The target was Immunity protein 53, from Pseudomonadota; the sequence used may represent one domain of it.

Target sequence: MRDPDHLAWLANWYGLQCDGDWEHQDGIRIETLDNPGWMVTVSLTGTELEARAFTATGSGETMGGDGDPKTRWHDCQVASGEFRGACGVFDLGRVLGIFRDWAESRPG

The site spanned several strands and neighboring loops. There the target presented nonpolar side chains (L33, M39, W73, A86), acidic ones (E31, D34, D75) and a glycine-rich loop around M63. The binder was a nanobody (VHH) that reached this surface with all three of its binding loops, or CDRs.

Starting nanobody: QVQLVESGGGLVQAGGSLRLSCAASGFTSWFYIMHWYRQAPGKEREWVAAIYSLSGLTHYADSVKGRFTISRDNAKNTVYLQMNSLKPEDTAVYYCNVREFGPGGRGTDYWGQGTQVTVSA

Co-folded model of the target and the binder:
């Protein structure tokens, strides 16, 4: 695993989207799943990413069928104006990294 | 509410093939997993295969790997189970299941009524 500070990057990206409206209607959600794991939603409406193509990506074993918090997995897509990621307990950094890499990619 | 309708079961000779369908509707969340389970008479229900709503990642029980394939048609919200090289041991009622994850991350399971698959020797 690469050791970049994805949280600091995300905080900076979030700050750049804040215009007095976006952060009241849109924003970022990070929630626990009872699999267990994490669910990440980032609103793309009004951002530079709104129309940027994303290739759905995922990896790992069954997510929640075994109940083991050590099981590594993730599942990510962009749909309905949102980045959407789900992952295992120890995979939040991976999902945030996927978002970061996509957000930093050059438009095609 | 999520509603699930299975179809495609029937009687088939060993070595044959069947394709099961599960038509789903009523999703209220963007994250869910669709599964197939089966239950033979006198046995506990066992998991067979899963497909994820986002990436389409698939997983299989060891007893069916290489013989069964789960797939989906997102336009129809339908999941399929292609069952090849069927054995009498595959005889069971096959159930479609969806685990839908809503706000707060708590999963809710929904079940279909099942479709019978009978494999004769």

Residues were numbered sequentially along each chain, without an antibody numbering scheme. Nothing was measured in a lab: every structure was predicted, and every effect was judged by computation. Each mutation was made in the best design so far, called the parent.

## Round 1: S53G

S53G in CDR2 ranked about level with the parent and was not kept. The serine had only grazed target D75, and glycine did likewise. Some contacts shifted elsewhere, including the loss of a backbone hydrogen bond between binder G105 and target D34, but the serine side chain itself seemed to contribute little.

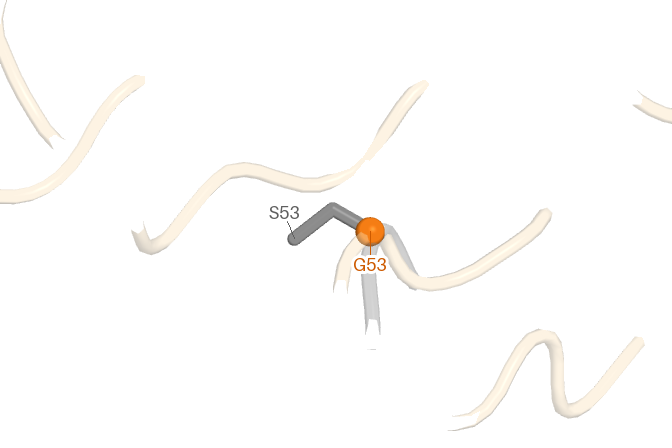
S53G is shown with the old side chain in gray and the new in orange; target residues, blue in these close-ups, were too distant to draw here. Only one of the repeated predictions is pictured each time, with dashes for its possible hydrogen bonds; only those that persist from model to model count as bonds in the text.

## Round 2: G104S

G104S in CDR3 left predicted binding essentially unchanged, so the parent stayed. The glycine backbone had hydrogen-bonded to target E31, whereas serine only brushed target T32. That bond appeared to be dispensable.

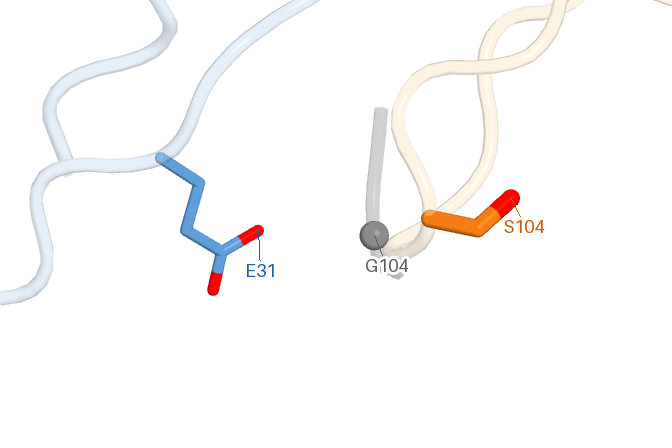
G104S is shown beside target E31.

## Round 3: H59F

H59F in CDR2 was predicted to bind better and became the parent. Histidine had hydrogen-bonded to the backbone of target G60 and E61; phenylalanine instead lay against target T62 and M63. Binder H35 also took over from binder Y52 in touching target M63. A nonpolar ring plausibly suited this loop well enough to outweigh the lost hydrogen bonds, which water can often replace at a surface.

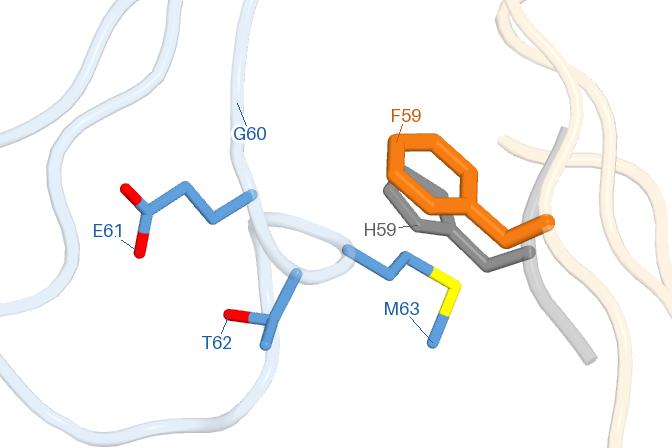
H59F is shown with target G60, E61, T62 and M63.

## Round 4: F31K

The calculation strongly disfavored F31K in CDR1, and it was dropped. Phenylalanine had rested against target W73, D75 and A86. The variant could not be placed reliably, leaving no new contacts to interpret. Lysine might in principle have paired with target D75, but losing an aromatic ring from a largely nonpolar patch probably mattered more.

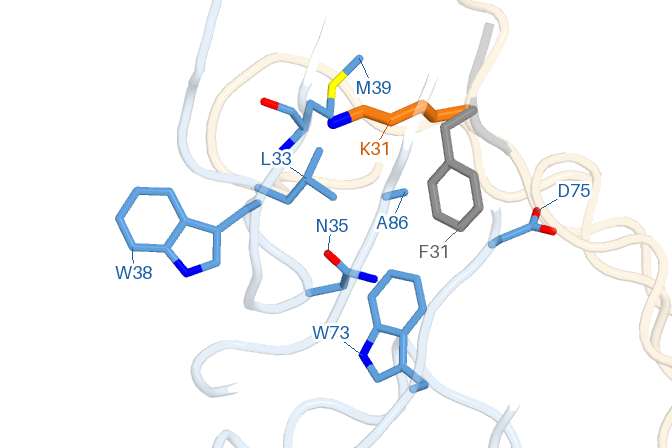
F31K is overlaid on the parent's pose, among target residues including L33, M39, W73, D75 and A86.

## Round 5: S55E

S55E in CDR2 was expected to reduce affinity and was rejected. Serine had hydrogen-bonded to target D75 through both its backbone and its side chain. Glutamate preserved the backbone bond and the packing against target A56 and T57, but replaced the hydroxyl's bond with a negative charge near target D75. Trading a hydrogen bond for repulsion was the likely cost.

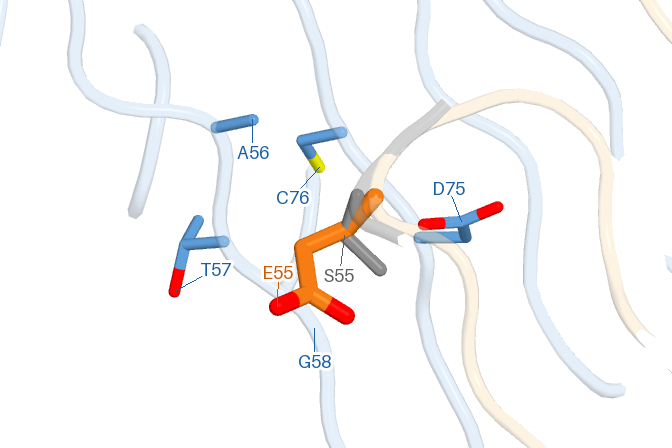
S55E is shown with target A56, T57, G58, D75 and C76.

## Round 6: S29G

S29G in CDR1 made no appreciable difference to the ranking and was set aside. Serine had made only glancing contact with target M39, and glycine had no consistent partner, as might be expected of a position at the rim of the interface.

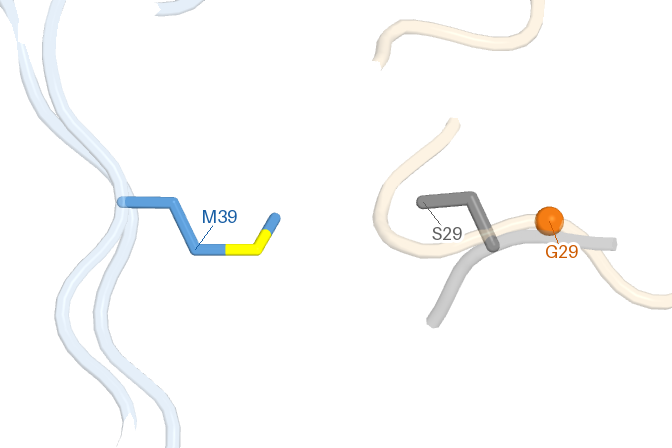
S29G is shown near target M39.

## Round 7: S53G

Tried again, now in the parent carrying H59F, S53G ranked about the same and was not adopted. This time the glycine backbone hydrogen-bonded to target D75, which serine had scarcely reached. Packing was both gained and lost elsewhere, so the extra bond came without a net predicted benefit.

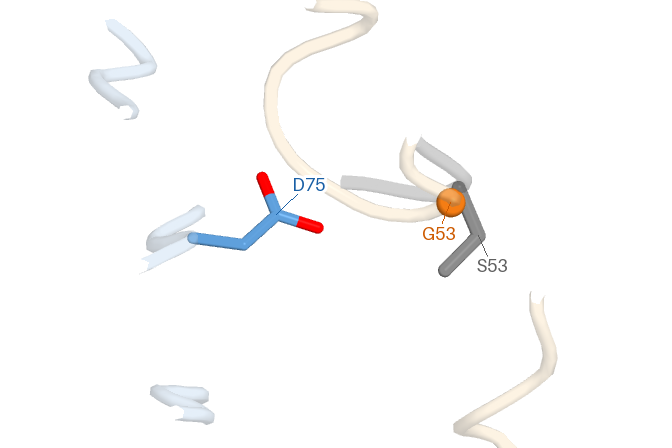
S53G is shown next to target D75.

## Round 8: L54V

L54V in CDR2 ranked far worse, and leucine was retained. It had made a backbone hydrogen bond to target D75 and nestled against target D75, C76, Q77 and R84. No trustworthy arrangement emerged for the valine variant. Valine is also hydrophobic, but it is shorter and branches closer to the backbone, so it may have been unable to fill the same space.

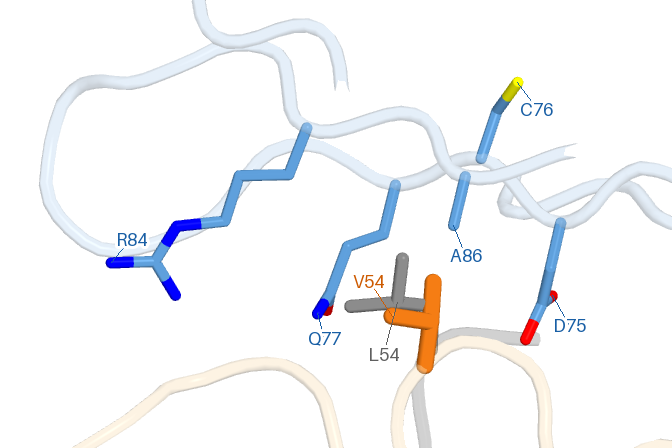
L54V is shown with target D75, C76, Q77, R84 and A86.

## Round 9: P103I

The calculation was indifferent to P103I in CDR3, and the parent stood. Proline and isoleucine both leaned on target E31 and M39. Either nonpolar side chain apparently served, with no evident need for proline's rigid ring.

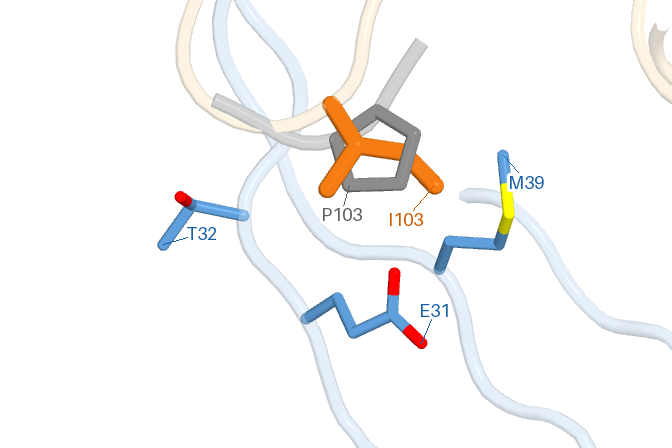
P103I is shown with target E31, T32 and M39.

## Round 10: L57H

L57H in CDR2 was predicted to bind about as well as the parent and was not carried forward. Histidine maintained leucine's packing against target G58 and S59 and added a hydrogen bond to the backbone of that glycine. Meanwhile, binder R106 lost its backbone bond to target D34, which may have offset the gain.

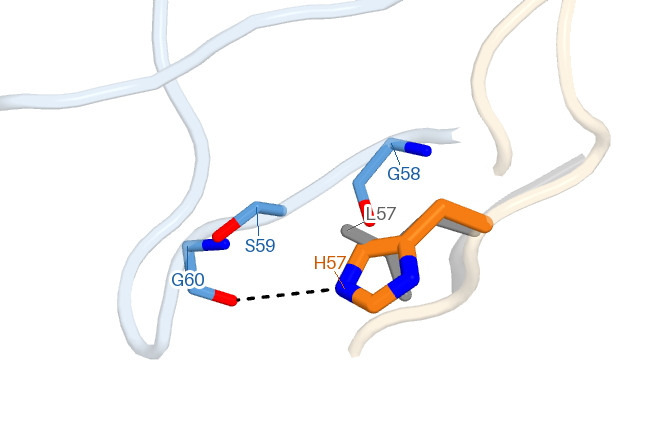
L57H is shown beside target G58, S59 and G60.

## Round 11: S53R

S53R was predicted to bind worse and was discarded. Where serine had lightly touched target D75, arginine formed a backbone hydrogen bond to it, but no salt bridge. The contacts did not clearly explain the decline. Since glycine had been tolerated, the long side chain may have been awkward to accommodate.

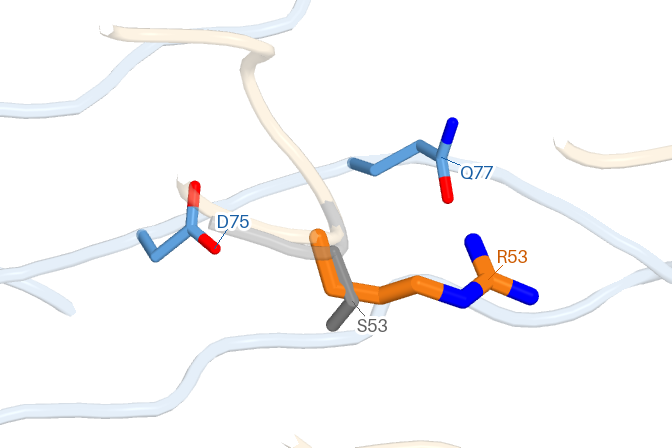
S53R is shown with target D75 and Q77.

## Round 12: G107A

G107A in CDR3 was favored by the calculation and joined H59F in the parent. Glycine's backbone hydrogen bond to target D34 gave way to a faint touch from alanine. Elsewhere, binder F31 gained contact with target L33, and binder F59 shifted from target M63 toward G60 and E61. The local contacts did not account for the improvement; alanine may have helped by restricting a flexible, glycine-rich loop.

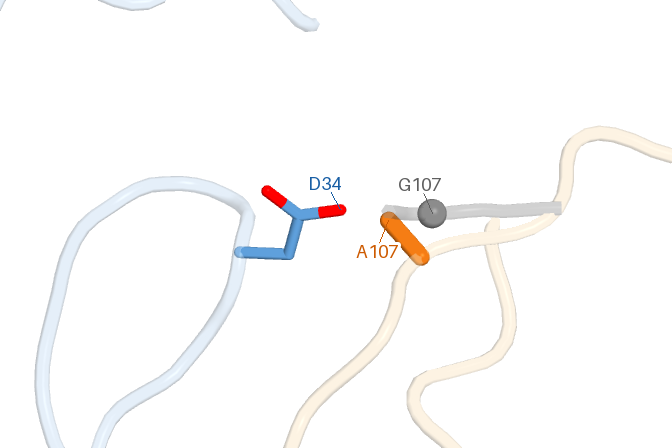
G107A is shown next to target D34.

## Round 13: Y52H

With Y52H in CDR2, expected affinity stayed about the same, and tyrosine was kept. Tyrosine had hydrogen-bonded to the backbone of target E61 and rested on target D75. Histidine bonded to the backbone of target G60 instead and lay against target G58, S59, M63 and D75. Losses elsewhere, such as binder F31's contact with target W73, may have balanced this broader footprint.

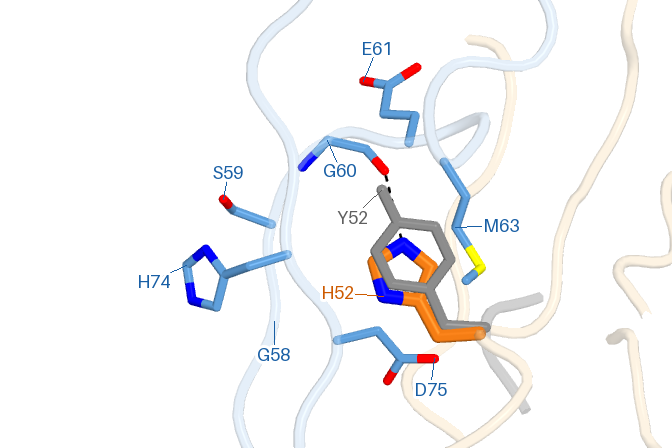
Y52H is shown among target residues including G58, S59, G60, E61, M63 and D75.

## Round 14: F31S

F31S was expected to reduce affinity sharply and was rejected. In this parent, the phenylalanine ring sat among target L33, W73 and A86; with serine, the predicted complex was too uncertain to read. A small polar side chain presumably could not cover that hydrophobic patch.

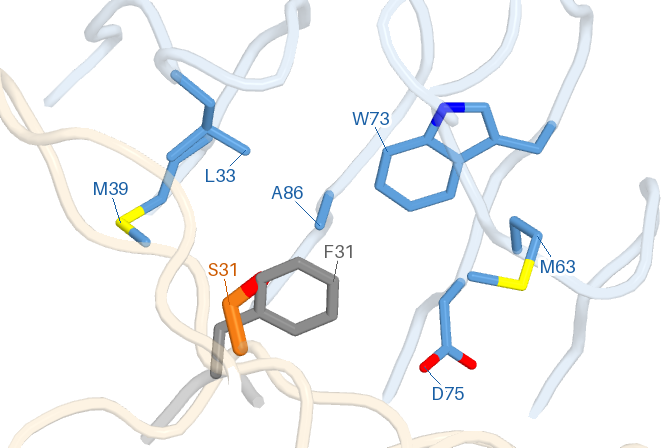
F31S is shown with target L33, M39, M63, W73, D75 and A86.

## Round 15: F31E

F31E also ranked far worse, leaving the parent unchanged. It removed the same ring from target L33, W73 and A86, and again no dependable binding geometry resulted. Positive, neutral polar and negative replacements had now all fared badly, which pointed to lost hydrophobic packing as the shared cause, more than to any particular charge.

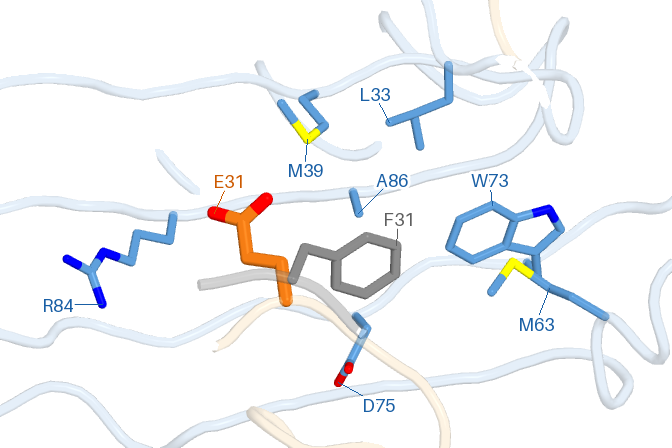
F31E is overlaid on the parent's pose, with target residues including L33, W73, D75, R84 and A86.

## Round 16: S53Q

The calculation disfavored S53Q, so serine remained. In the current parent, the serine backbone hydrogen-bonded to target D75, whereas glutamine only skimmed that residue. Arginine had ranked worse even with such a bond, so side-chain size was the explanation that better fitted all the variants here.

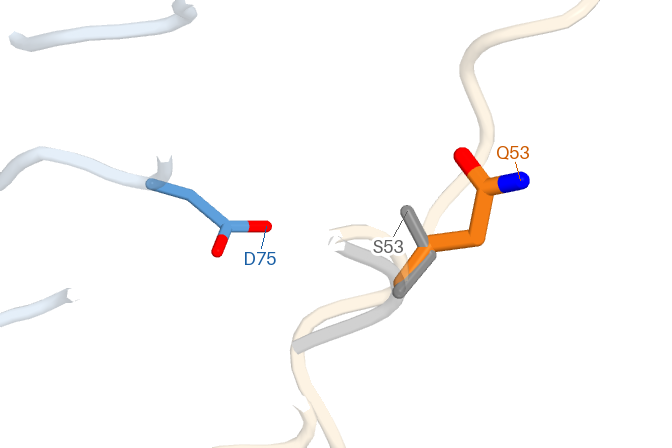
S53Q is shown beside target D75.

## Round 17: G56S

G56S in CDR2 was predicted to bind far better and became the parent. Glycine had lacked a steady partner, and serine made only marginal contact with target D75, too little to explain so large an effect. New packing appeared elsewhere: binder W30 and L54 both reached target G85, and the binder's framework residue W47 met target G65. Serine may have steadied CDR2 in a shape that seated the wider interface better.

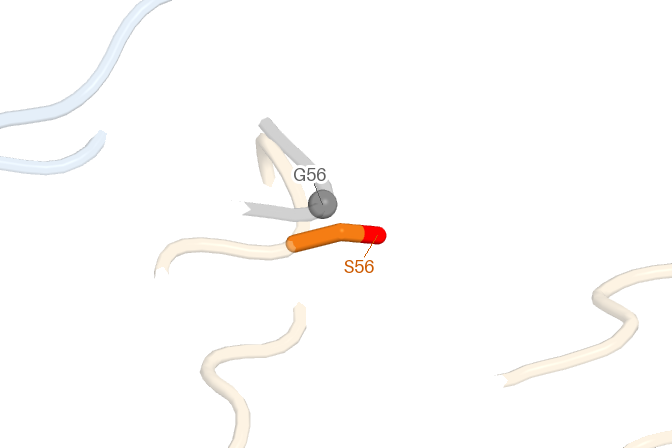
G56S is shown alone, with no target residue near enough to draw.

## The resulting design

The best design carried H59F+G107A+G56S. It ranked far better than the starting nanobody, and its interface was predicted with confidence.

Final nanobody: QVQLVESGGGLVQAGGSLRLSCAASGFTSWFYIMHWYRQAPGKEREWVAAIYSLSSLTFYADSVKGRFTISRDNAKNTVYLQMNSLKPEDTAVYYCNVREFGPGGRATDYWGQGTQVTVSA

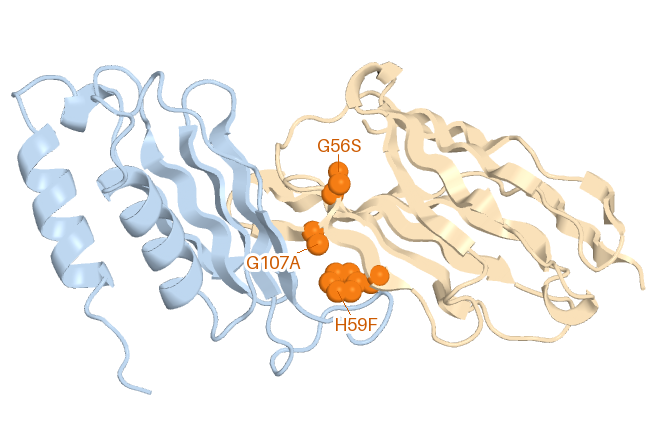
The whole final complex is shown with the target in pale blue, the binder in pale orange and the side chains that differ from the start as orange spheres.

## What the predictions favored

The predictions favored a binder anchored by two hydrophobic side chains: phenylalanine at position 31, against target L33, W73 and A86, and leucine at 54, along target D75 to Q77 and against R84 and G85. Beside them, binder S55 supplied a small hydrogen-bond donor for target D75. Around this core, the calculation preferred phenylalanine at binder position 59, against the target's G60 to T62 loop, and alanine at 107 and especially serine at 56 in place of glycine. Those two small residues possibly acted through loop shape.

Other binder contacts in the final model went untested by mutation. W30 lay on target M39, R84 and G85, W47 on the target's glycine-rich loop, and F101 on target L33 to N35, while R99 formed a salt bridge with target D66.

The changes to avoid in the binder, according to the predictions, were polar or charged residues at 31, the shorter, branched valine at 54, a negative charge at 55 and long side chains at 53. Binder positions 29, 52, 57, 103 and 104 each tolerated the replacement tried, without gain. Overall, this target appeared to reward well-fitted nonpolar packing more dependably than added hydrogen bonds.